Client: What is the starting design, and how does it sit? My target is a STAS domain-containing protein from Planctomycetaceae: MSTLQCTEPQTSLRVIELLSLPSEEIDAQFRQMEEVEIIDFGHVESVTSWFIASLAKSLLERTSSSPELQIVSTTDQVQRTLTACGLSEFIN

The binder is an 88-residue minibinder: QLELFELFPVGADEPREITSDEMRRLIARLLKKHKDRAWLYERSERSILAYIQSPDKDTLVAFNFLRQEDGNWLVRIYRLTDDELRYQ

The two are predicted to dock like this:
């Protein structure tokens, strides 16, 4: 049961899976998302203020060397939260 | 002059217009008061974001500054608290 490799870069992050992790591990995932192209909010109804702060820090510091990134599968509530926090440019 | 909460009353949803000098002074106060819990992101010459996280990390305040053609700035504040995320 230990054959999974966690070091390979991910191009897609599923938020519902991140929400099961300790906050330190969520921060680490956000710090390692230079190659991420999709952040998938499927099955997520809401997120905490801490989660938004951590996500915003990473998203807004991306350079032009990173690929285009899209936030997908958001509910209306999540979209309103992201928009209010200045992250609407990433919502597809 | 005016304190932050006097410029942006609780519950106000409409953006407020401030001058460039007021915006610079507000940002300077936020960064000084909140130190490492505040950060600033300049999206462009006309679009600035400021974030403040509470010490216990259960509240995020986002300031969205948008420069208008006359040189003044529209400011919208959003406050996200985890207590508001509890559904009855």
């Amino acid at each position: 049961m230990s054959t999974l490799q966690c070091t390979e870069p991910q191009t897609s992050l599923r938020v519902i899976e991140l929400l099961s992790l300790p906050s330190e591990e969520i921060d680490a995932q956000f710090r390692q998302m230079e190659e991420v192209e999709i952040i998938d909010f499927g099955h997520v109804e809401s997120v905490t203020s801490w989660f938004i702060a951590s996500l915003a820090k990473s998203l807004l510091e991306r350079t032009s060397s990173s690929p285009e990134l899209q936030i997908v599968s958001t509910t209306d509530q999540v979209q309103r939260t992201l928009t209010a926090c200045g992250l609407s440019e990433f919502i597809n | 002059q005016l304190e932050l909460f006097e410029l942006f009353p609780v519950g106000a949803d409409e953006p407020r217009e401030i001058t460039s000098d007021e915006m610079r002074r507000l940002i300077a106060r936020l960064l000084k008061k909140h130190k490492d819990r505040a950060w600033l992101y300049e999206r462009s010459e006309r679009s600035i974001l400021a974030y403040i996280q509470s010490p216990d990390k259960d509240t995020l305040v986002a300031f969205n500054f948008l420069r208008q053609e006359d040189g003044n700035w529209l400011v919208r504040i959003y406050r996200l608290t985890d207590d508001e995320l509890r559904y009855q």

Consultant: Its strands lie against target helices, covering Ala53, Ala56, Leu60, Ala84 and Cys85. Binder Asp58, Thr59 and Asp82 hydrogen-bond to target Ser49, while binder Arg43 forms a salt bridge with target Glu89. Every structure and outcome here is computed, with nothing measured.

Client: What happens with alanine in place of binder Thr59?

Consultant: Predicted affinity is essentially unchanged. This strand residue bonds to target Ser49 through its backbone, which alanine does equally well. The parent sequence, meaning the best so far, keeps threonine.

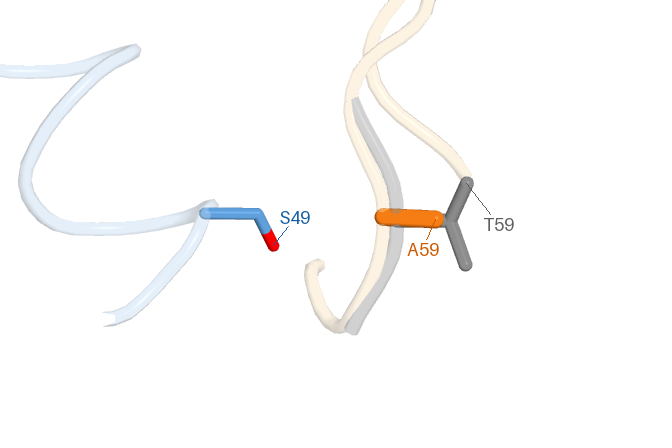
Alanine in place of Thr59 near target Ser49, with the old side chain gray, the new one orange and target residues blue. Throughout, dashed lines are the polar contacts of just the one model drawn; only those that persist from model to model count as bonds in the text.

Client: And threonine in place of Asp82?

Consultant: The mutant scores below the parent. From its helix, aspartate touches target Thr48 and hydrogen-bonds to Ser49's backbone and side chain. A neutral hydroxyl may substitute poorly for that carboxylate, though the mutant's pose is uncertain. Aspartate stays.

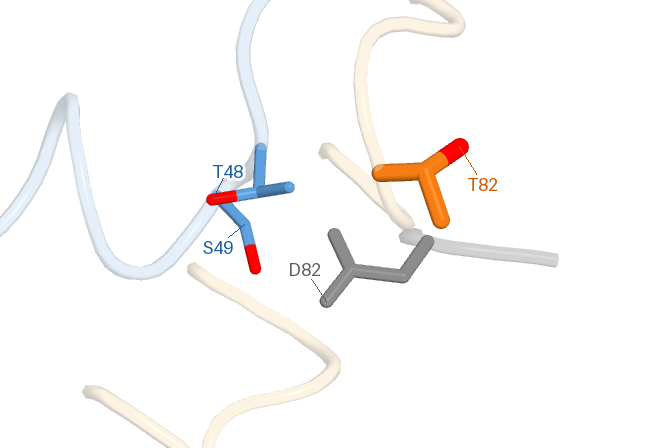
Threonine in place of Asp82, with target Thr48 and Ser49.

Client: What about tyrosine in place of Thr59?

Consultant: Predicted affinity decreases sharply, and no reliable pose emerges. Since alanine is tolerated, the ring's bulk may disturb the backbone bond to target Ser49. Threonine remains.

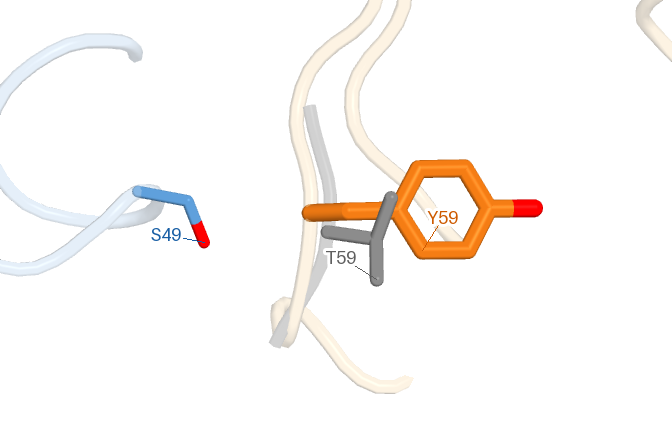
Tyrosine in place of Thr59, with target Ser49.

Client: How does aspartate in place of Tyr78 fare?

Consultant: It is predicted to bind more tightly and becomes the parent sequence. Both side chains touch target Ala84 from their strand, and binder Leu85 gains contact with target Ser49 and Thr81. Removing the ring may let that neighboring helix settle closer.

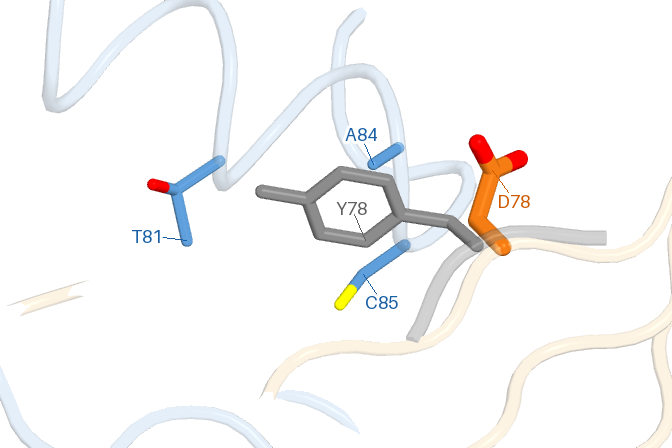
Aspartate in place of Tyr78, with target Thr81, Ala84 and Cys85.

Client: Glutamate in place of Asp82?

Consultant: The predicted effect is strongly negative, so it is dropped. The charge is preserved, suggesting that the bonds to target Ser49 also depend on aspartate's shorter reach, although this mutant cannot be placed confidently.

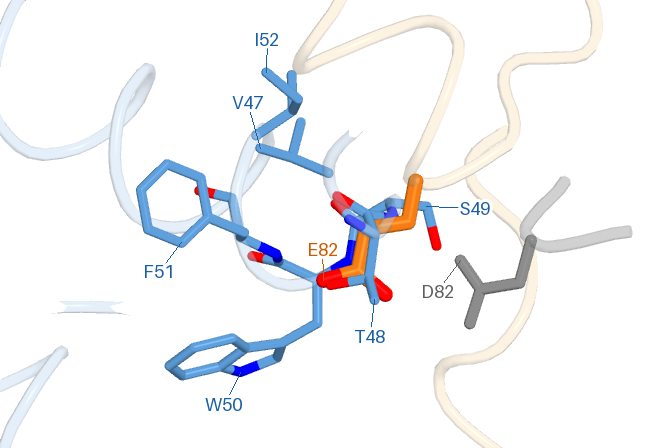
Glutamate in place of Asp82, laid onto the earlier pose, with target Val47, Thr48, Ser49, Trp50, Phe51 and Ile52.

Client: What does methionine in place of Leu85 do?

Consultant: It scores level with the parent, which is retained. Leucine rests against target Thr48, Ser49 and Thr81, with a backbone bond to Gln77. Methionine makes no lasting contact, so these helix contacts appear dispensable.

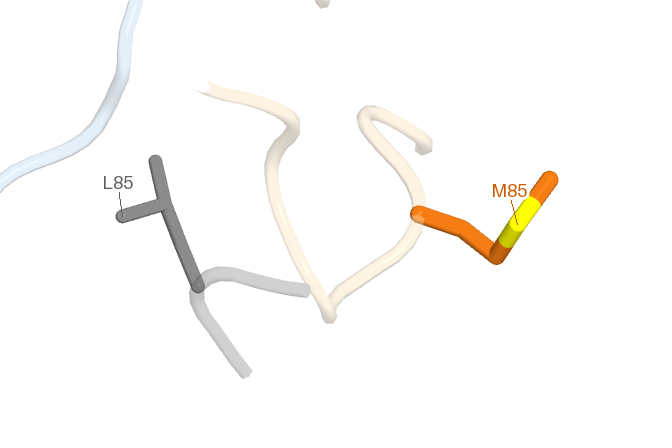
Methionine in place of Leu85, with the old binder laid onto the new pose.

Client: And glutamate in place of the binder's Leu60?

Consultant: The mutant is predicted to bind far more weakly and is discarded. Leucine meets target Ala53 from its strand, whereas glutamate has no stable contact and the binder sits differently. Burying a charge against that nonpolar surface is probably costly.

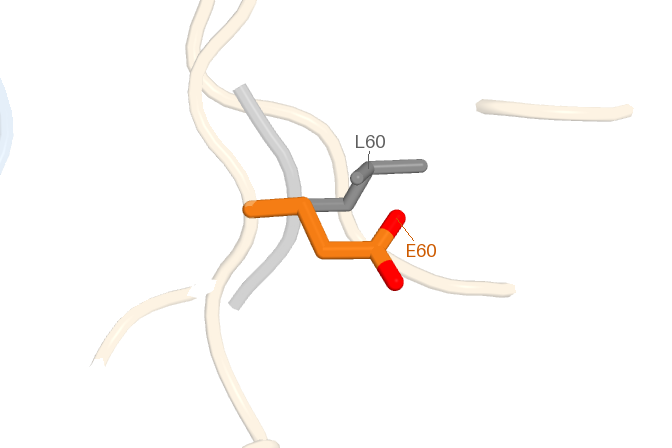
Glutamate in place of binder Leu60, with the old binder laid onto the new pose.

Client: What about leucine in place of Phe8?

Consultant: Predicted affinity increases greatly, and this replacement joins Asp78 in the parent sequence. Neither loop residue holds any contact with the target, and binder Trp39 loses touch with target Ala53. The contacts don't explain the gain, which might arise within the binder's fold.

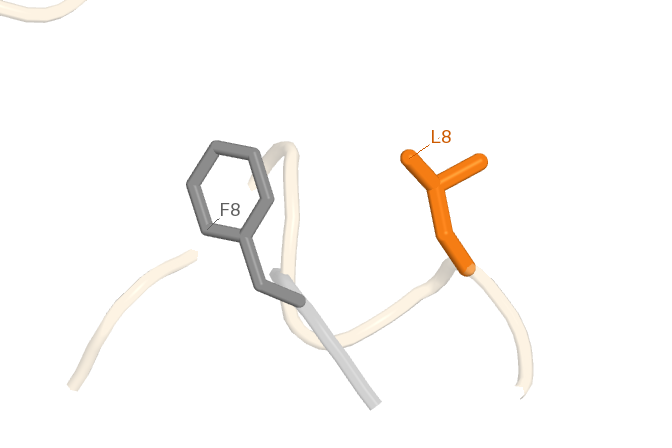
Leucine in place of Phe8, with the old binder laid onto the new pose.

Client: Phenylalanine in place of Trp39?

Consultant: This scores far below the parent, so tryptophan stays. Both rings lie against target Lys57 from the same strand position. The larger indole may cover lysine's hydrocarbon stretch better, but the contacts alone don't show why.

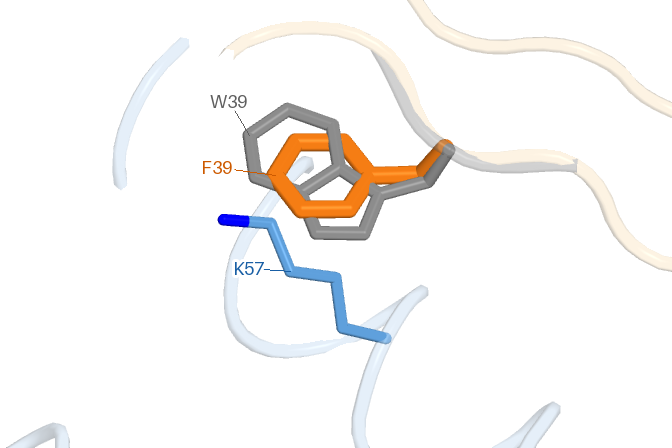
Phenylalanine in place of Trp39, with target Lys57.

Client: How about phenylalanine in place of Tyr51?

Consultant: The predicted effect is negative, and tyrosine is kept. The ring still reaches from its strand to target Leu60 and Cys85, but loses Ala56 and the hydrogen bond to Cys85's backbone. The hydroxyl likely helps anchor it.

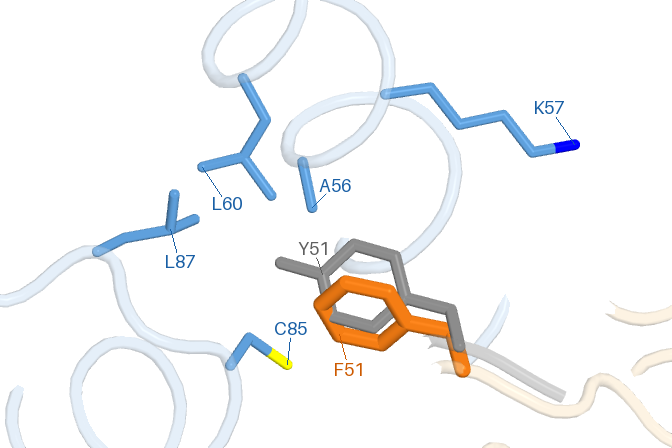
Phenylalanine in place of Tyr51, with target Ala56, Lys57, Leu60, Cys85 and Leu87.

Client: And leucine in place of Gln53?

Consultant: Predicted affinity decreases steeply, so glutamine remains. It only grazes target Trp50, Ala53 and Lys57, while leucine presses against Ser49, Trp50 and Ala53. Binder Leu80 gains a backbone bond to target Ser49, but binder Thr59 loses its own, and binder Asn64 loses its bond to target Ala84. Extra packing from this strand may displace useful polar contacts.

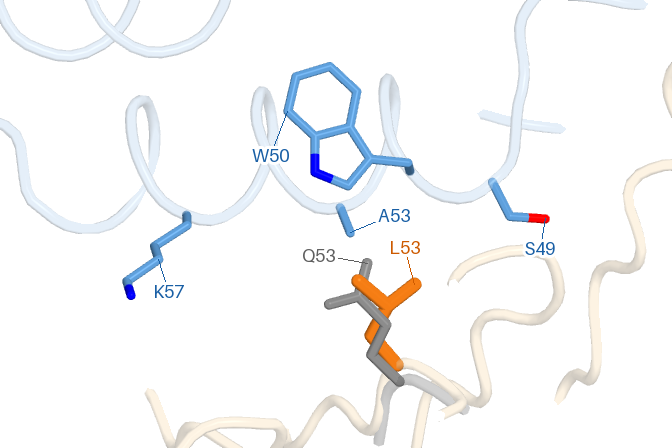
Leucine in place of Gln53, with target Ser49, Trp50, Ala53 and Lys57.

Client: What does proline in place of Glu14 do?

Consultant: It is predicted to bind much more weakly and is set aside. Neither loop residue engages the target, yet binder Tyr41 loses target Lys57 and Glu61, including a hydrogen bond to the latter. Proline's rigidity might shift the sheet indirectly.

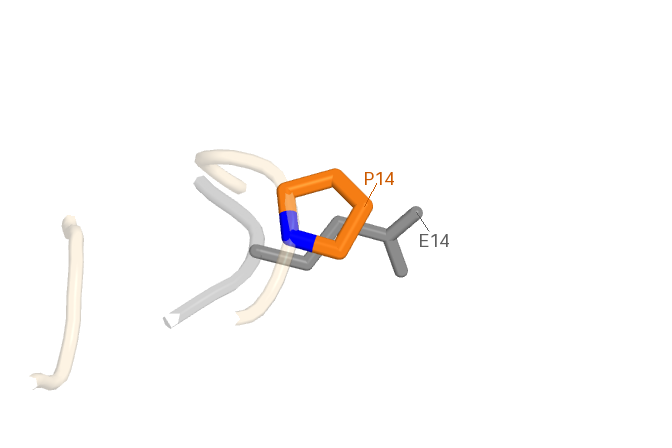
Proline in place of Glu14, with the old binder laid onto the new pose.

Client: Isoleucine in place of Leu80?

Consultant: The predicted effect is neutral, leaving the parent as it is. Isoleucine keeps this strand's contact with target Ala84 and adds Thr81, so either hydrophobic shape seems to fit.

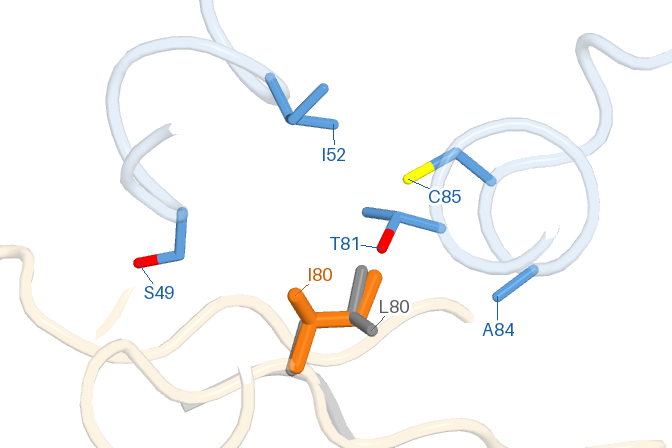
Isoleucine in place of Leu80, with target Ser49, Ile52, Thr81, Ala84 and Cys85.

Client: And valine in place of Leu49?

Consultant: That mutant scores below the parent and is not kept. Leucine extends from its strand to target Leu60 and Gly86, but valine only brushes Cys85 and Gly86, probably being too short. Binder Tyr41 also shifts, losing its bond to target Glu61.

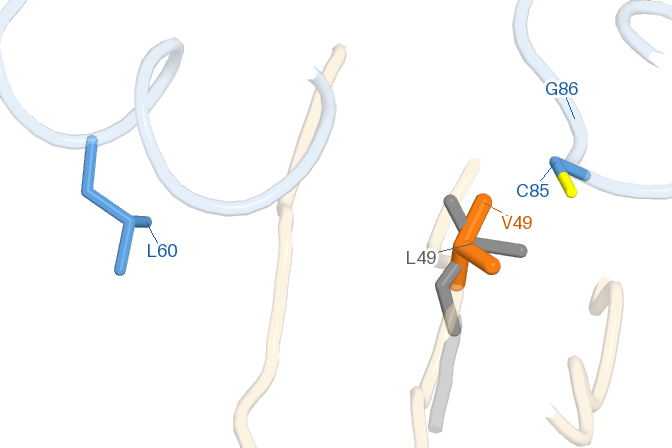
Valine in place of Leu49, with target Leu60, Cys85 and Gly86.

Client: What about isoleucine in place of Val10?

Consultant: Predicted affinity decreases, so valine stays. Neither side chain on this loop makes consistent contact with the target, leaving the loss unexplained.

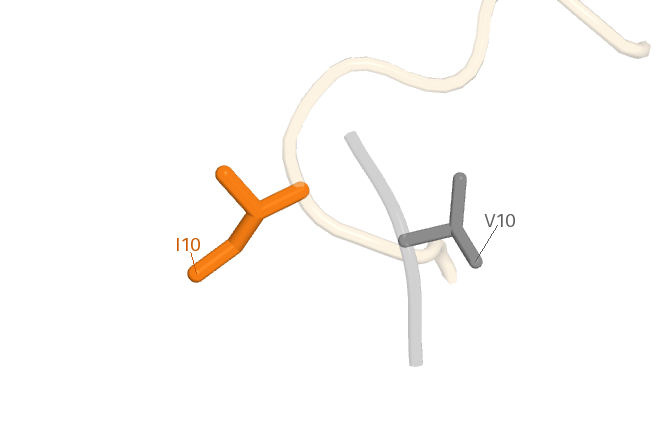
Isoleucine in place of Val10.

Client: How does threonine in place of Asp82 fare in the current parent sequence?

Consultant: Here it is predicted to bind far more weakly, again without a trustworthy pose. Aspartate stays, its bonds to target Ser49 apparently still important alongside Leu8 and Asp78.

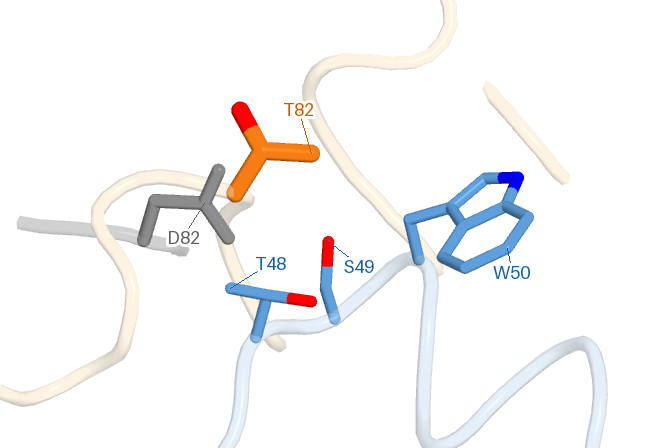
Threonine in place of Asp82, with target Thr48, Ser49 and Trp50.

Client: Glutamine in place of Arg43?

Consultant: The predicted effect is heavily negative, and arginine is retained. Glutamine preserves this strand residue's hydrogen bond to the backbone of target Gly86, but loses the Glu89 salt bridge and the contact with target Leu60. Binder Tyr41 also leaves target Lys57 and Glu61. Both charge and length probably matter.

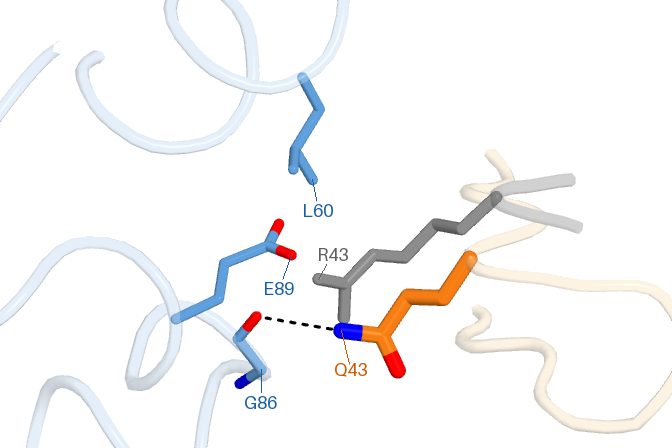
Glutamine in place of Arg43, with target Leu60, Gly86 and Glu89.

Client: And tyrosine in place of Asp82?

Consultant: It scores far below the parent and is dropped. The binder adopts another pose, where tyrosine finds no persistent partner. Like threonine and glutamate, it seems unable to reproduce aspartate's fit against target Thr48 and Ser49.

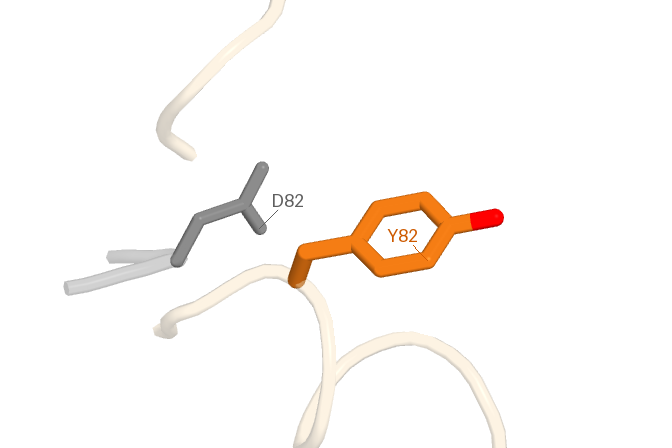
Tyrosine in place of Asp82, with the old binder laid onto the new pose.

Client: Which design is best overall?

Consultant: The one with leucine in place of Phe8 and aspartate in place of Tyr78. It has a confidently modelled interface and is predicted to bind far more tightly than the start: QLELFELLPVGADEPREITSDEMRRLIARLLKKHKDRAWLYERSERSILAYIQSPDKDTLVAFNFLRQEDGNWLVRIDRLTDDELRYQ

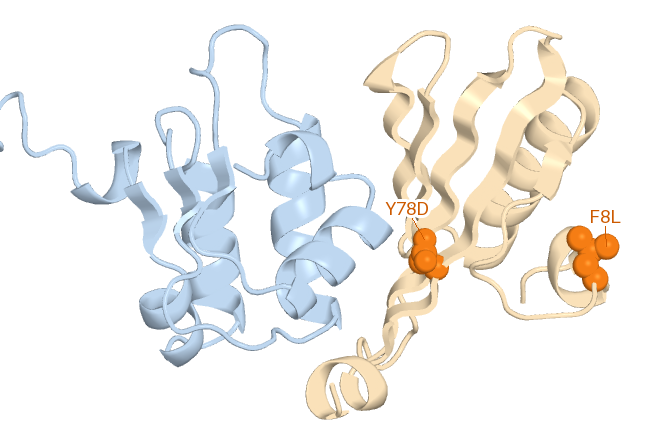
The final complex, with the target pale blue, the binder pale orange and side chains that differ from the start as orange spheres.

Client: So what does this target want from a binder?

Consultant: Around target Ser49, the predictions favor a short carboxylate at binder position 82 and a small residue at 59, whose backbone does the bonding. Along the target's helices they favor tryptophan at binder position 39 against Lys57, leucine at 49 and 60 on nonpolar surfaces, and tyrosine at 51 bonding to Cys85's backbone. Binder Arg43 supplies a long positive side chain for target Glu89, and binder Tyr41's bond to target Glu61 disappears in several lower-scoring mutants.

Aspartate is preferred to tyrosine at binder position 78, while 80 accepts isoleucine and 85 methionine. The predictions argue against bulk at 59, negative charge at 60 and leucine at 53, despite its added packing. Loops away from the interface matter too, for less clear reasons: leucine is favored at 8, while isoleucine at 10 and proline at 14 are best avoided.